Side-chain replacements in a nanobody against an SRPBCC family protein

The target, an SRPBCC family protein from Actinomycetes: MQTTLQKTGPAPADLVWERYMNPLLWTSWSPQIRGVDASDDRLRDGTTGTVHGPLAVEVTFEVLVVDEPARTWLWRAWVGPESLGLTLEHGVQDAVRGSGQRGTRTWLTVSGLAPLVLGYSPVAYLALGRLVS

The starting nanobody, numbered sequentially rather than by an antibody scheme: QVKLQQSGGGLVQPGGSLRLSCAASESISGDYVNGWYRQAPGNQRELVATITNFGRTSYADSVKGRFTISRDNAKNTVYLQMNNLEPGDTAVYYCNLEIFPIYGPPKDYWGQGTQVTVSS

The predicted pose of the binder on its target:
Amino acid sequence: MQTTLQKTGPAPADLVWERYMNPLLWTSWSPQIRGVDASDDRLRDGTTGTVHGPLAVEVTFEVLVVDEPARTWLWRAWVGPESLGLTLEHGVQDAVRGSGQRGTRTWLTVSGLAPLVLGYSPVAYLALGRLVS
Amino acid sequence: QVKLQQSGGGLVQPGGSLRLSCAASESISGDYVNGWYRQAPGNQRELVATITNFGRTSYADSVKGRFTISRDNAKNTVYLQMNNLEPGDTAVYYCNLEIFPIYGPPKDYWGQGTQVTVSS
Repeated sequence: MQTTLQKTGPAPADLVWERYMNPLLWTSWSPQIRGVDASDDRLRDGTTGTVHGPLAVEVTFEVLVVDEPARTWLWRAWVGPESLGLTLEHGVQDAVRGSGQRGTRTWLTVSGLAPLVLGYSPVAYLALGRLVS
Repeated sequence: QVKLQQSGGGLVQPGGSLRLSCAASESISGDYVNGWYRQAPGNQRELVATITNFGRTSYADSVKGRFTISRDNAKNTVYLQMNNLEPGDTAVYYCNLEIFPIYGPPKDYWGQGTQVTVSS
């Protein structure tokens, strides 16, 4: 199953991109994340790590591609066997808002088993809203 | 359709304070930005302050430290507390609500405006 989520908000696009690229910032926009251990300070191709969630849940991840000029990135995240994980692709674009102010549109394409994608989507919507706020 | 009803405003001496209120006709589901704009005669409308549904605030440099934006979610009301008012703050103040729906483009709603006059 694959689905694409999107959000628009007031944060500048360079700030939204930094919120994606710096794992130390993930706790500032994803309230379910308690901490992140990553192999790199800034995400790049091949970055690996662990997201620490509530109740000592640990999510393993691997960043497959980071495209800094396009402001897109692709990664996988899983608990237990990697074959049962999610594949996630994100993008960041400048947006012009109805108020005439500048902001950001972000998108997330989630691929994986239907129960995992459907269960994750509401949490992802909330997190993306905080990301672009 | 959301309607925004403004209240407050008026005439005040320099150094005085006013509180503007803006009540939305219904609760807002989803993501939004509530804001205050102002327009003096002969000038373009300028952004004064914003607050998001996540509580993040932003201020124009000219009002930082003097103005405070806040929101009461139970009353669907945004406030602008204006302290240490200066003659340069004289303008019509407009409330704005920008809603970011899951589908479609952002939607803007504007209040009717209220006059703030700072005069010695």

The site spans a target strand around Lys7, the Arg97–Gln101 stretch and the C-terminal region from Tyr125 to Ser133. The binder's CDR1 meets Lys7 and Pro10, CDR2 covers the C-terminus, and CDR3 reaches all three regions. Every structure and outcome here comes from computation, not from measured affinities. Each candidate is built on and compared with the reference, the best design so far.

1. After E98Y and D108H, the binder is predicted to hold the target far more loosely than the reference does. Binder Glu98 had a salt bridge to target Arg97, and both acids hydrogen-bonded to the target's Gly98–Ser99 backbone. No reliable pose remains, plausibly because neither ring can substitute for a carboxylate.

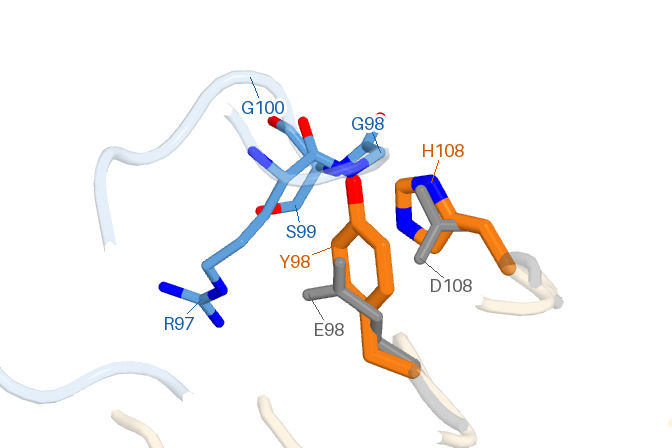
E98Y and D108H overlaid on the reference pose near target Arg97, Gly98 and Ser99, with old side chains gray, new ones orange and target residues blue. These views use one predicted model apiece and draw its polar contacts as dashes; the description keeps to bonds found in a majority of the models.

2. For R56K, P101D and P105E, the predicted call is much worse. Binder Arg56 hydrogen-bonded to the backbone of target Ser28, Arg130 and Ser133, while neither CDR3 proline made a lasting contact. The candidate has no convincing placement, and the three effects cannot be separated.

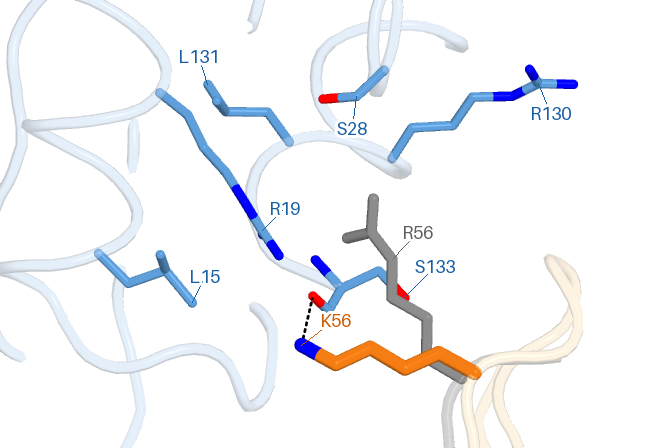
R56K beside target Arg19, Ser28, Arg130 and Ser133.

3. With P101D, Y103D and P105E, predicted binding improves. None of these CDR3 positions had a consistent contact, and now only Asp103 grazes target Gln6. Added negative charge may suit this arginine-rich site, but the contacts do not explain the gain. This becomes the reference.

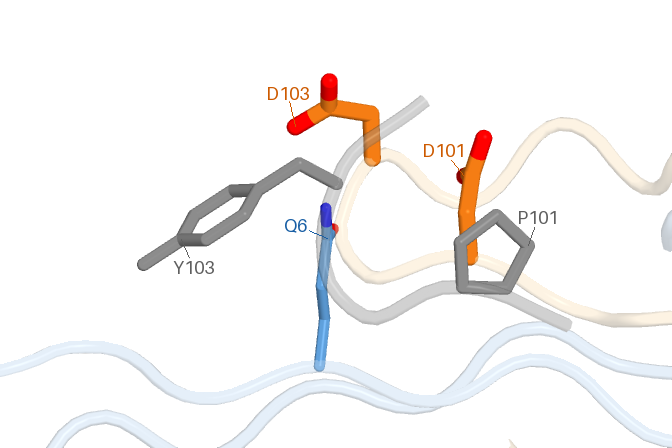
Y103D and P101D, with target Gln6.

4. After T52N and D108E, the modelled grip is far looser, with no dependable pose. Binder Thr52 hydrogen-bonded to target Ser133, and Asp108 to the backbone of target Ser99. Both replacements stay polar but reach farther, so these bonds may need precise geometry.

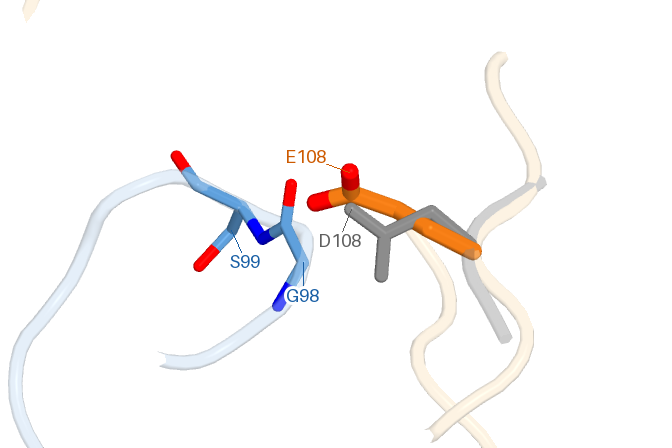
D108E overlaid on the reference pose at target Gly98 and Ser99.

5. R56E with D108T earns a prediction of much worse, and the docking is uncertain. An acid at binder position 56 looks attractive beside target Arg19, but it cannot donate arginine's hydrogen bonds to the Ser28 and Ser133 backbone. Threonine may also fail to reproduce Asp108's bond to the target loop.

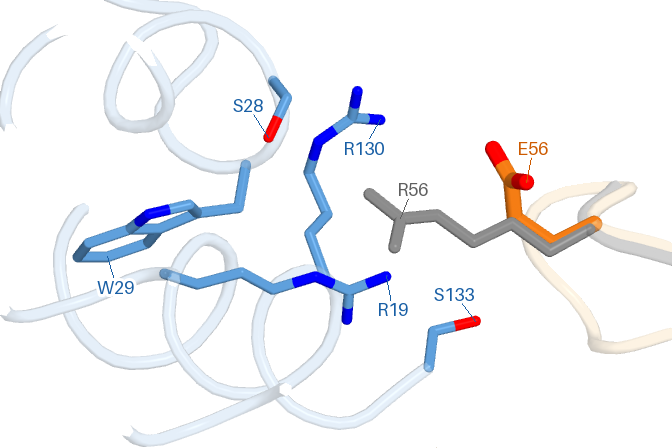
R56E overlaid on the reference pose near target Arg19, Ser28 and Ser133.

6. With F54W, R56D and P106L, predicted binding deteriorates sharply and no clear pose emerges. Binder Phe54 lay against target Leu126, Gly129, Arg130 and Ser133, where tryptophan may fit poorly. Position 56 again loses its hydrogen-bond donors, while binder Pro106 had only brushed target Gly98.

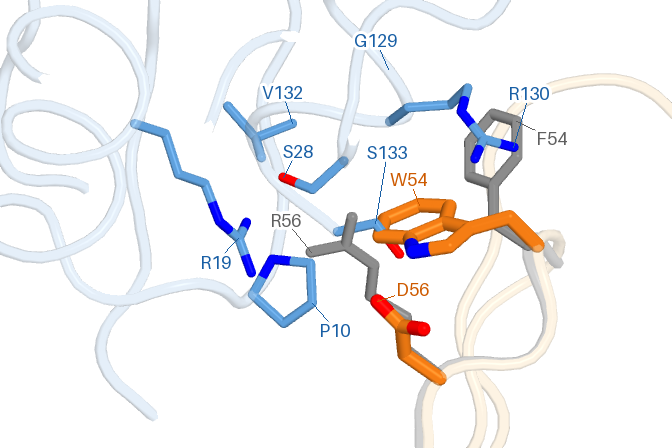
F54W and R56D overlaid on the reference pose near target Arg19, Gly129, Arg130 and Ser133.

7. After E98T, F100L and I102Y, the binder is expected to hold far more loosely and cannot be placed reliably. Threonine cannot form the salt bridge to target Arg97, and leucine removes the ring lying on target Thr8 and Gly9. Binder Ile102 had just skimmed target Gln6 and Tyr125. Any of these replacements could contribute.

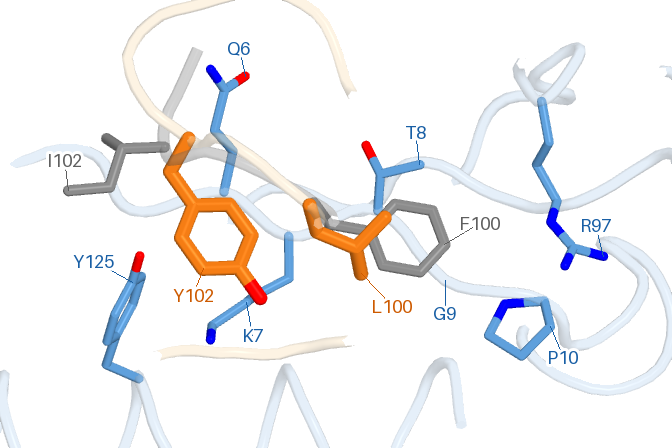
F100L and I102Y overlaid on the reference pose near target Gln6, Thr8, Gly9 and Tyr125.

8. For E98Q, F100Y and G104A, the predicted call is essentially no difference, although the pose changes. Binder Gln98 and Ala104 make no persistent contact, and Tyr100 moves to target Pro10, Ala11, Pro12 and Leu15. A different pose says little about tolerance in the original one, and the reference stays.

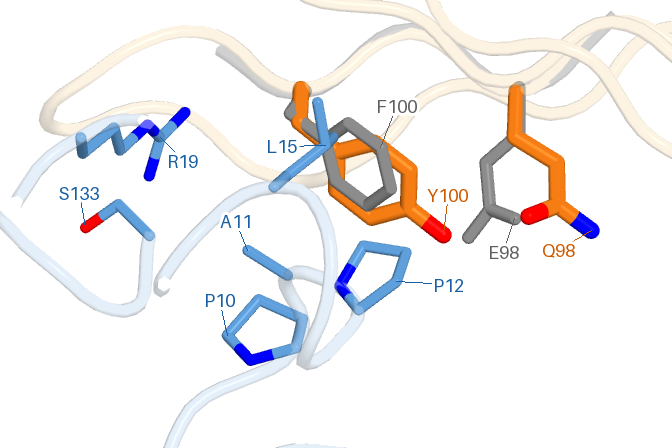
F100Y and E98Q, with the old binder overlaid on the new pose, near target Pro10, Ala11, Pro12 and Leu15.

9. With V33I, R56K and I102Q, predicted binding improves greatly, giving a new reference. Binder Ile33 keeps target Pro10 and now reaches Arg97, presumably through its extra carbon. The backbones of binder Gln102 and Gly104 gain hydrogen bonds to target Tyr125 and Thr8, respectively, though Phe100 leaves Gly9. Lys56 rests on target Ser133 without arginine's hydrogen bonds, so those are dispensable here. Credit belongs to the set, and R56K's appearance in candidate 2 suggests that context matters.

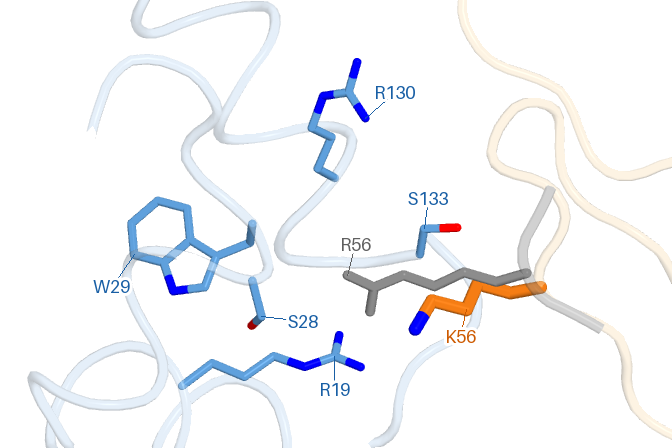
R56K among target Arg19, Ser28, Arg130 and Ser133.

10. After I33F and Q102I, the predicted hold is far looser, without a trustworthy pose. Phenylalanine may be too bulky for the space binder Ile33 fills against target Pro10 and Arg97. Restoring the β-branched Ile102 could also disturb the backbone bond to target Tyr125.

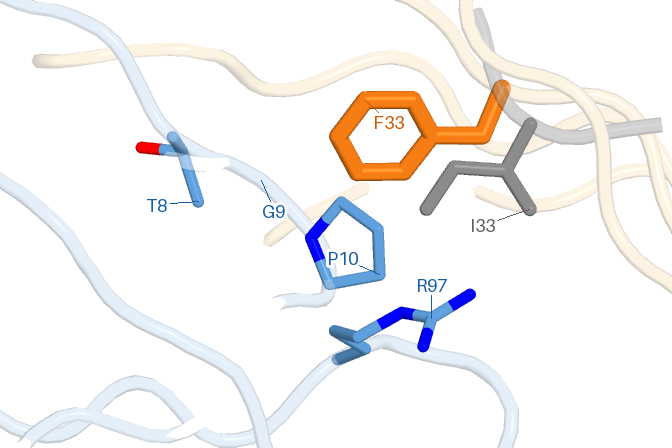
I33F beside target Pro10 and Arg97.

11. For Q102I with E105P, the computed verdict is much worse, and the placement is unresolved. In the reference, binder Glu105 forms a salt bridge with target Arg105. Proline removes that charge and constrains the loop, while the Tyr125 bond is again at risk.

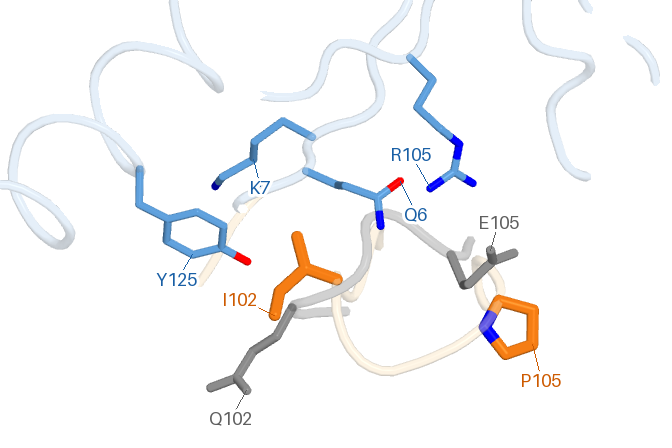
Q102I and E105P overlaid on the reference pose near target Arg105 and Tyr125.

12. With K56R, F100Y and D103Y, predicted binding deteriorates. Binder positions 56 and 100 keep their contacts, but Tyr103 only grazes target Gln6 and Arg105, whereas the Asp103 backbone bonded to Arg105. Binder Gln102 also loses its Tyr125 bond. Glu98 gains a bond to the target's Ser99 backbone, apparently too little to compensate.

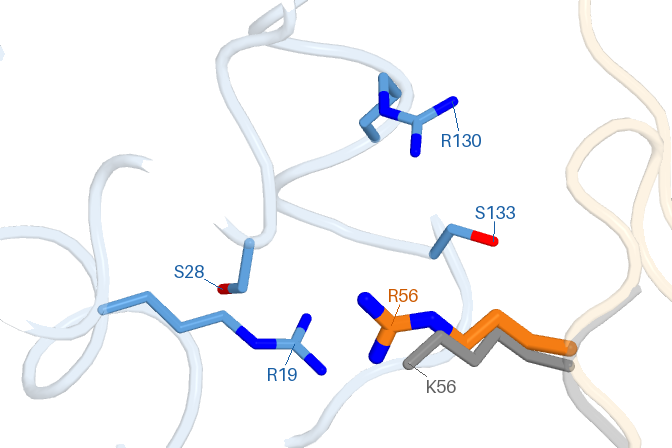
K56R near target Arg19, Ser28, Arg130 and Ser133.

13. After D31F, G104P and E105Y, the modelled hold is far weaker and no credible pose survives. Two salt bridges are forfeited, binder Asp31 to target Lys7 and binder Glu105 to target Arg105. Proline also lacks a backbone NH and could upset Gly104's bond to target Thr8.

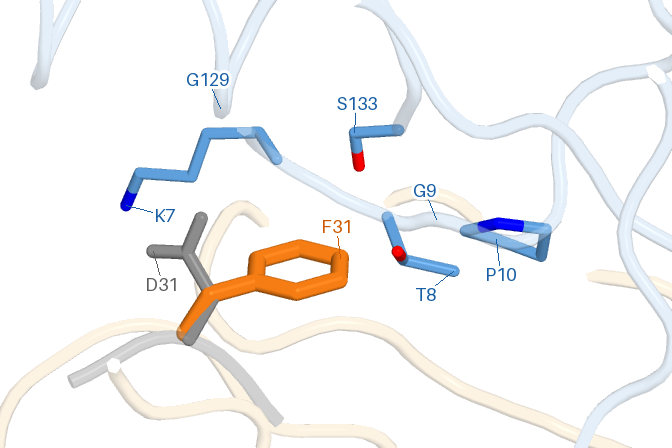
D31F overlaid on the reference pose near target Lys7, Thr8 and Pro10.

14. G104F with P106I is predicted to be much worse, with no settled binding mode. Binder Gly104 brought its backbone up to target Thr8, and Pro106 sat against target Gly98. I suspect this stretch needs its particular shape and has little room for a ring at 104.

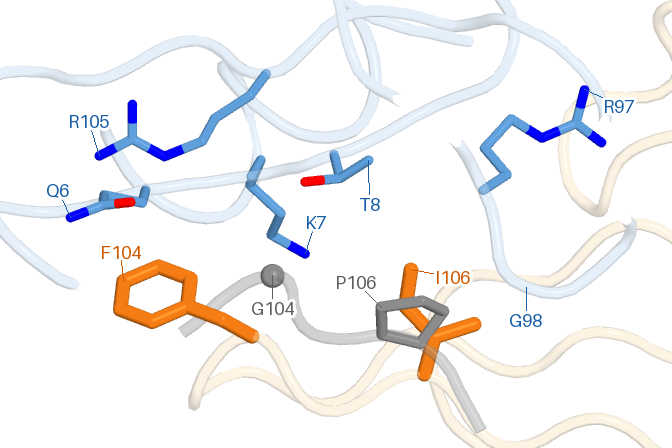
G104F and P106I near target Thr8, Arg97, Gly98 and Arg105.

15. With F54R and P106Y, expected binding falls steeply and the pose is indeterminate. Arginine replaces the binder ring covering target Gly129, Arg130 and Ser133, bringing positive charge beside Arg130. Tyrosine meanwhile replaces the compact proline against target Gly98. Either could be responsible.

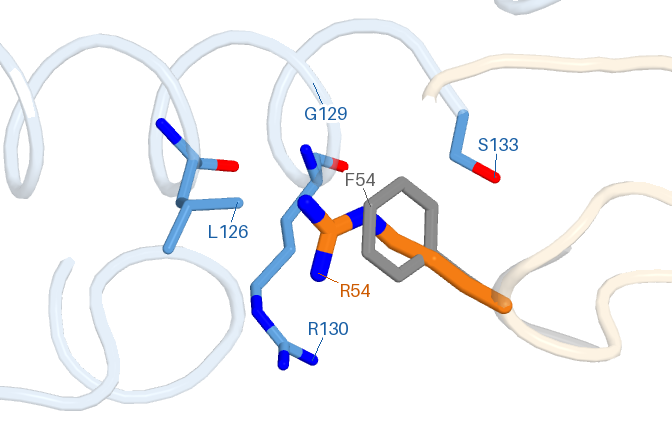
F54R overlaid on the reference pose at target Leu126, Gly129, Arg130 and Ser133.

16. After F54Y, E98Q and D103T, the binder is predicted to hold far more loosely, with no firm placement. Tyrosine adds only a hydroxyl over the target helix, but the other replacements remove the salt bridge to target Arg97 and the acid near target Arg105. The hydroxyl alone cannot be blamed.

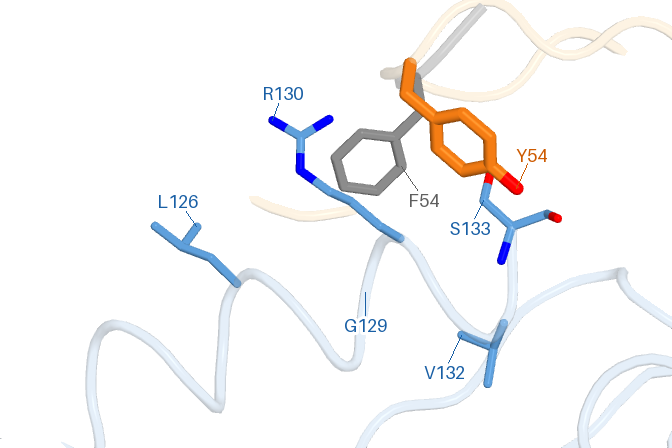
F54Y overlaid on the reference pose at target Leu126, Gly129, Arg130 and Ser133.

17. For F100Y, Q102I and D103Y, the predicted call is worse. Binder Tyr100 keeps target Thr8 and adds a hydrogen bond to Arg97, and Glu98 again bonds to the target's Ser99 backbone. Yet Ile102 and Tyr103 make only glancing contacts, losing the bonds to target Tyr125 and Arg105. The same two losses in candidate 12 suggest that they outweigh the gains.

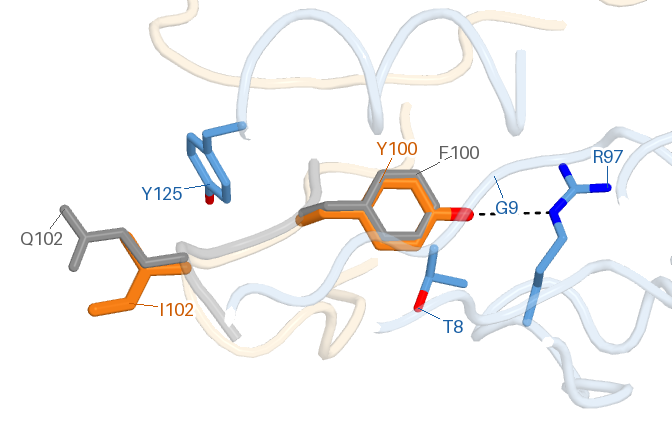
F100Y and Q102I near target Thr8, Arg97 and Tyr125.

18. With G30N and S58N, predicted binding improves. Neither binder position touches the target consistently, before or after, so the contacts offer no explanation. An indirect effect on CDR1 or CDR2 conformation is possible. Both replacements are kept.

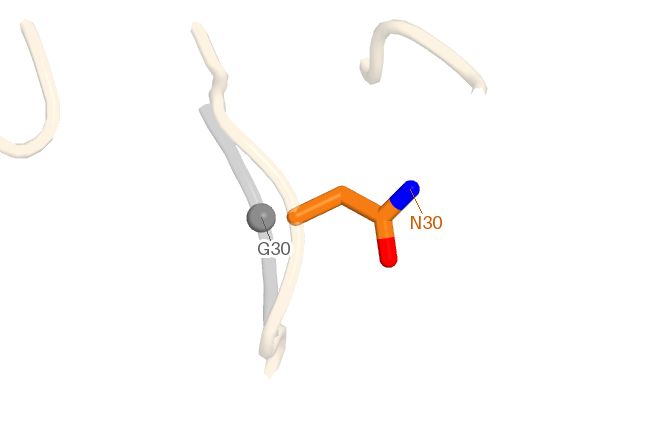
G30N, with no target residue close enough to draw.

Candidate 18 is the best overall, with a confidently modelled interface and predicted binding far better than the start. It carries G30N, V33I, R56K, S58N, P101D, I102Q, Y103D and P105E.

Its sequence is: QVKLQQSGGGLVQPGGSLRLSCAASESISNDYINGWYRQAPGNQRELVATITNFGKTNYADSVKGRFTISRDNAKNTVYLQMNNLEPGDTAVYYCNLEIFDQDGEPKDYWGQGTQVTVSS

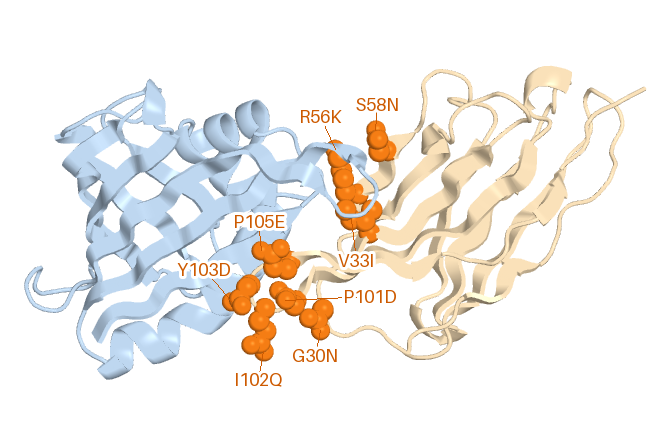
The final complex, with the target pale blue, the binder pale orange and side chains that differ from the start as orange spheres.

The predictions favor a binder that answers this target's basic residues with acids: Asp31 for target Lys7, Glu98 for target Arg97 and Glu105 for target Arg105. They favor moderate hydrophobic bulk, with Ile33 on target Pro10 and Arg97, Phe54 on the Leu126–Arg130 helix and Phe100 on Thr8. Short polar side chains suit binder positions 52 and 108, where threonine bonds to target Ser133 and aspartate to the Ser99 backbone. Lys56 is accommodated despite nearby target Arg19, and framework Tyr37 and Leu47 cover target Gln101.

The favored CDR3 has Gln102, Asp103 and Gly104, whose backbones bond to target Tyr125, Arg105 and Thr8, respectively. The predictions argue against removing the paired acids, placing large rings at binder positions 33, 103 or 104, putting an acid at 56, or replacing Phe54, Pro106 or Asp108. Because the replacements always came in groups, these preferences are inferences about combinations rather than established effects of single residues.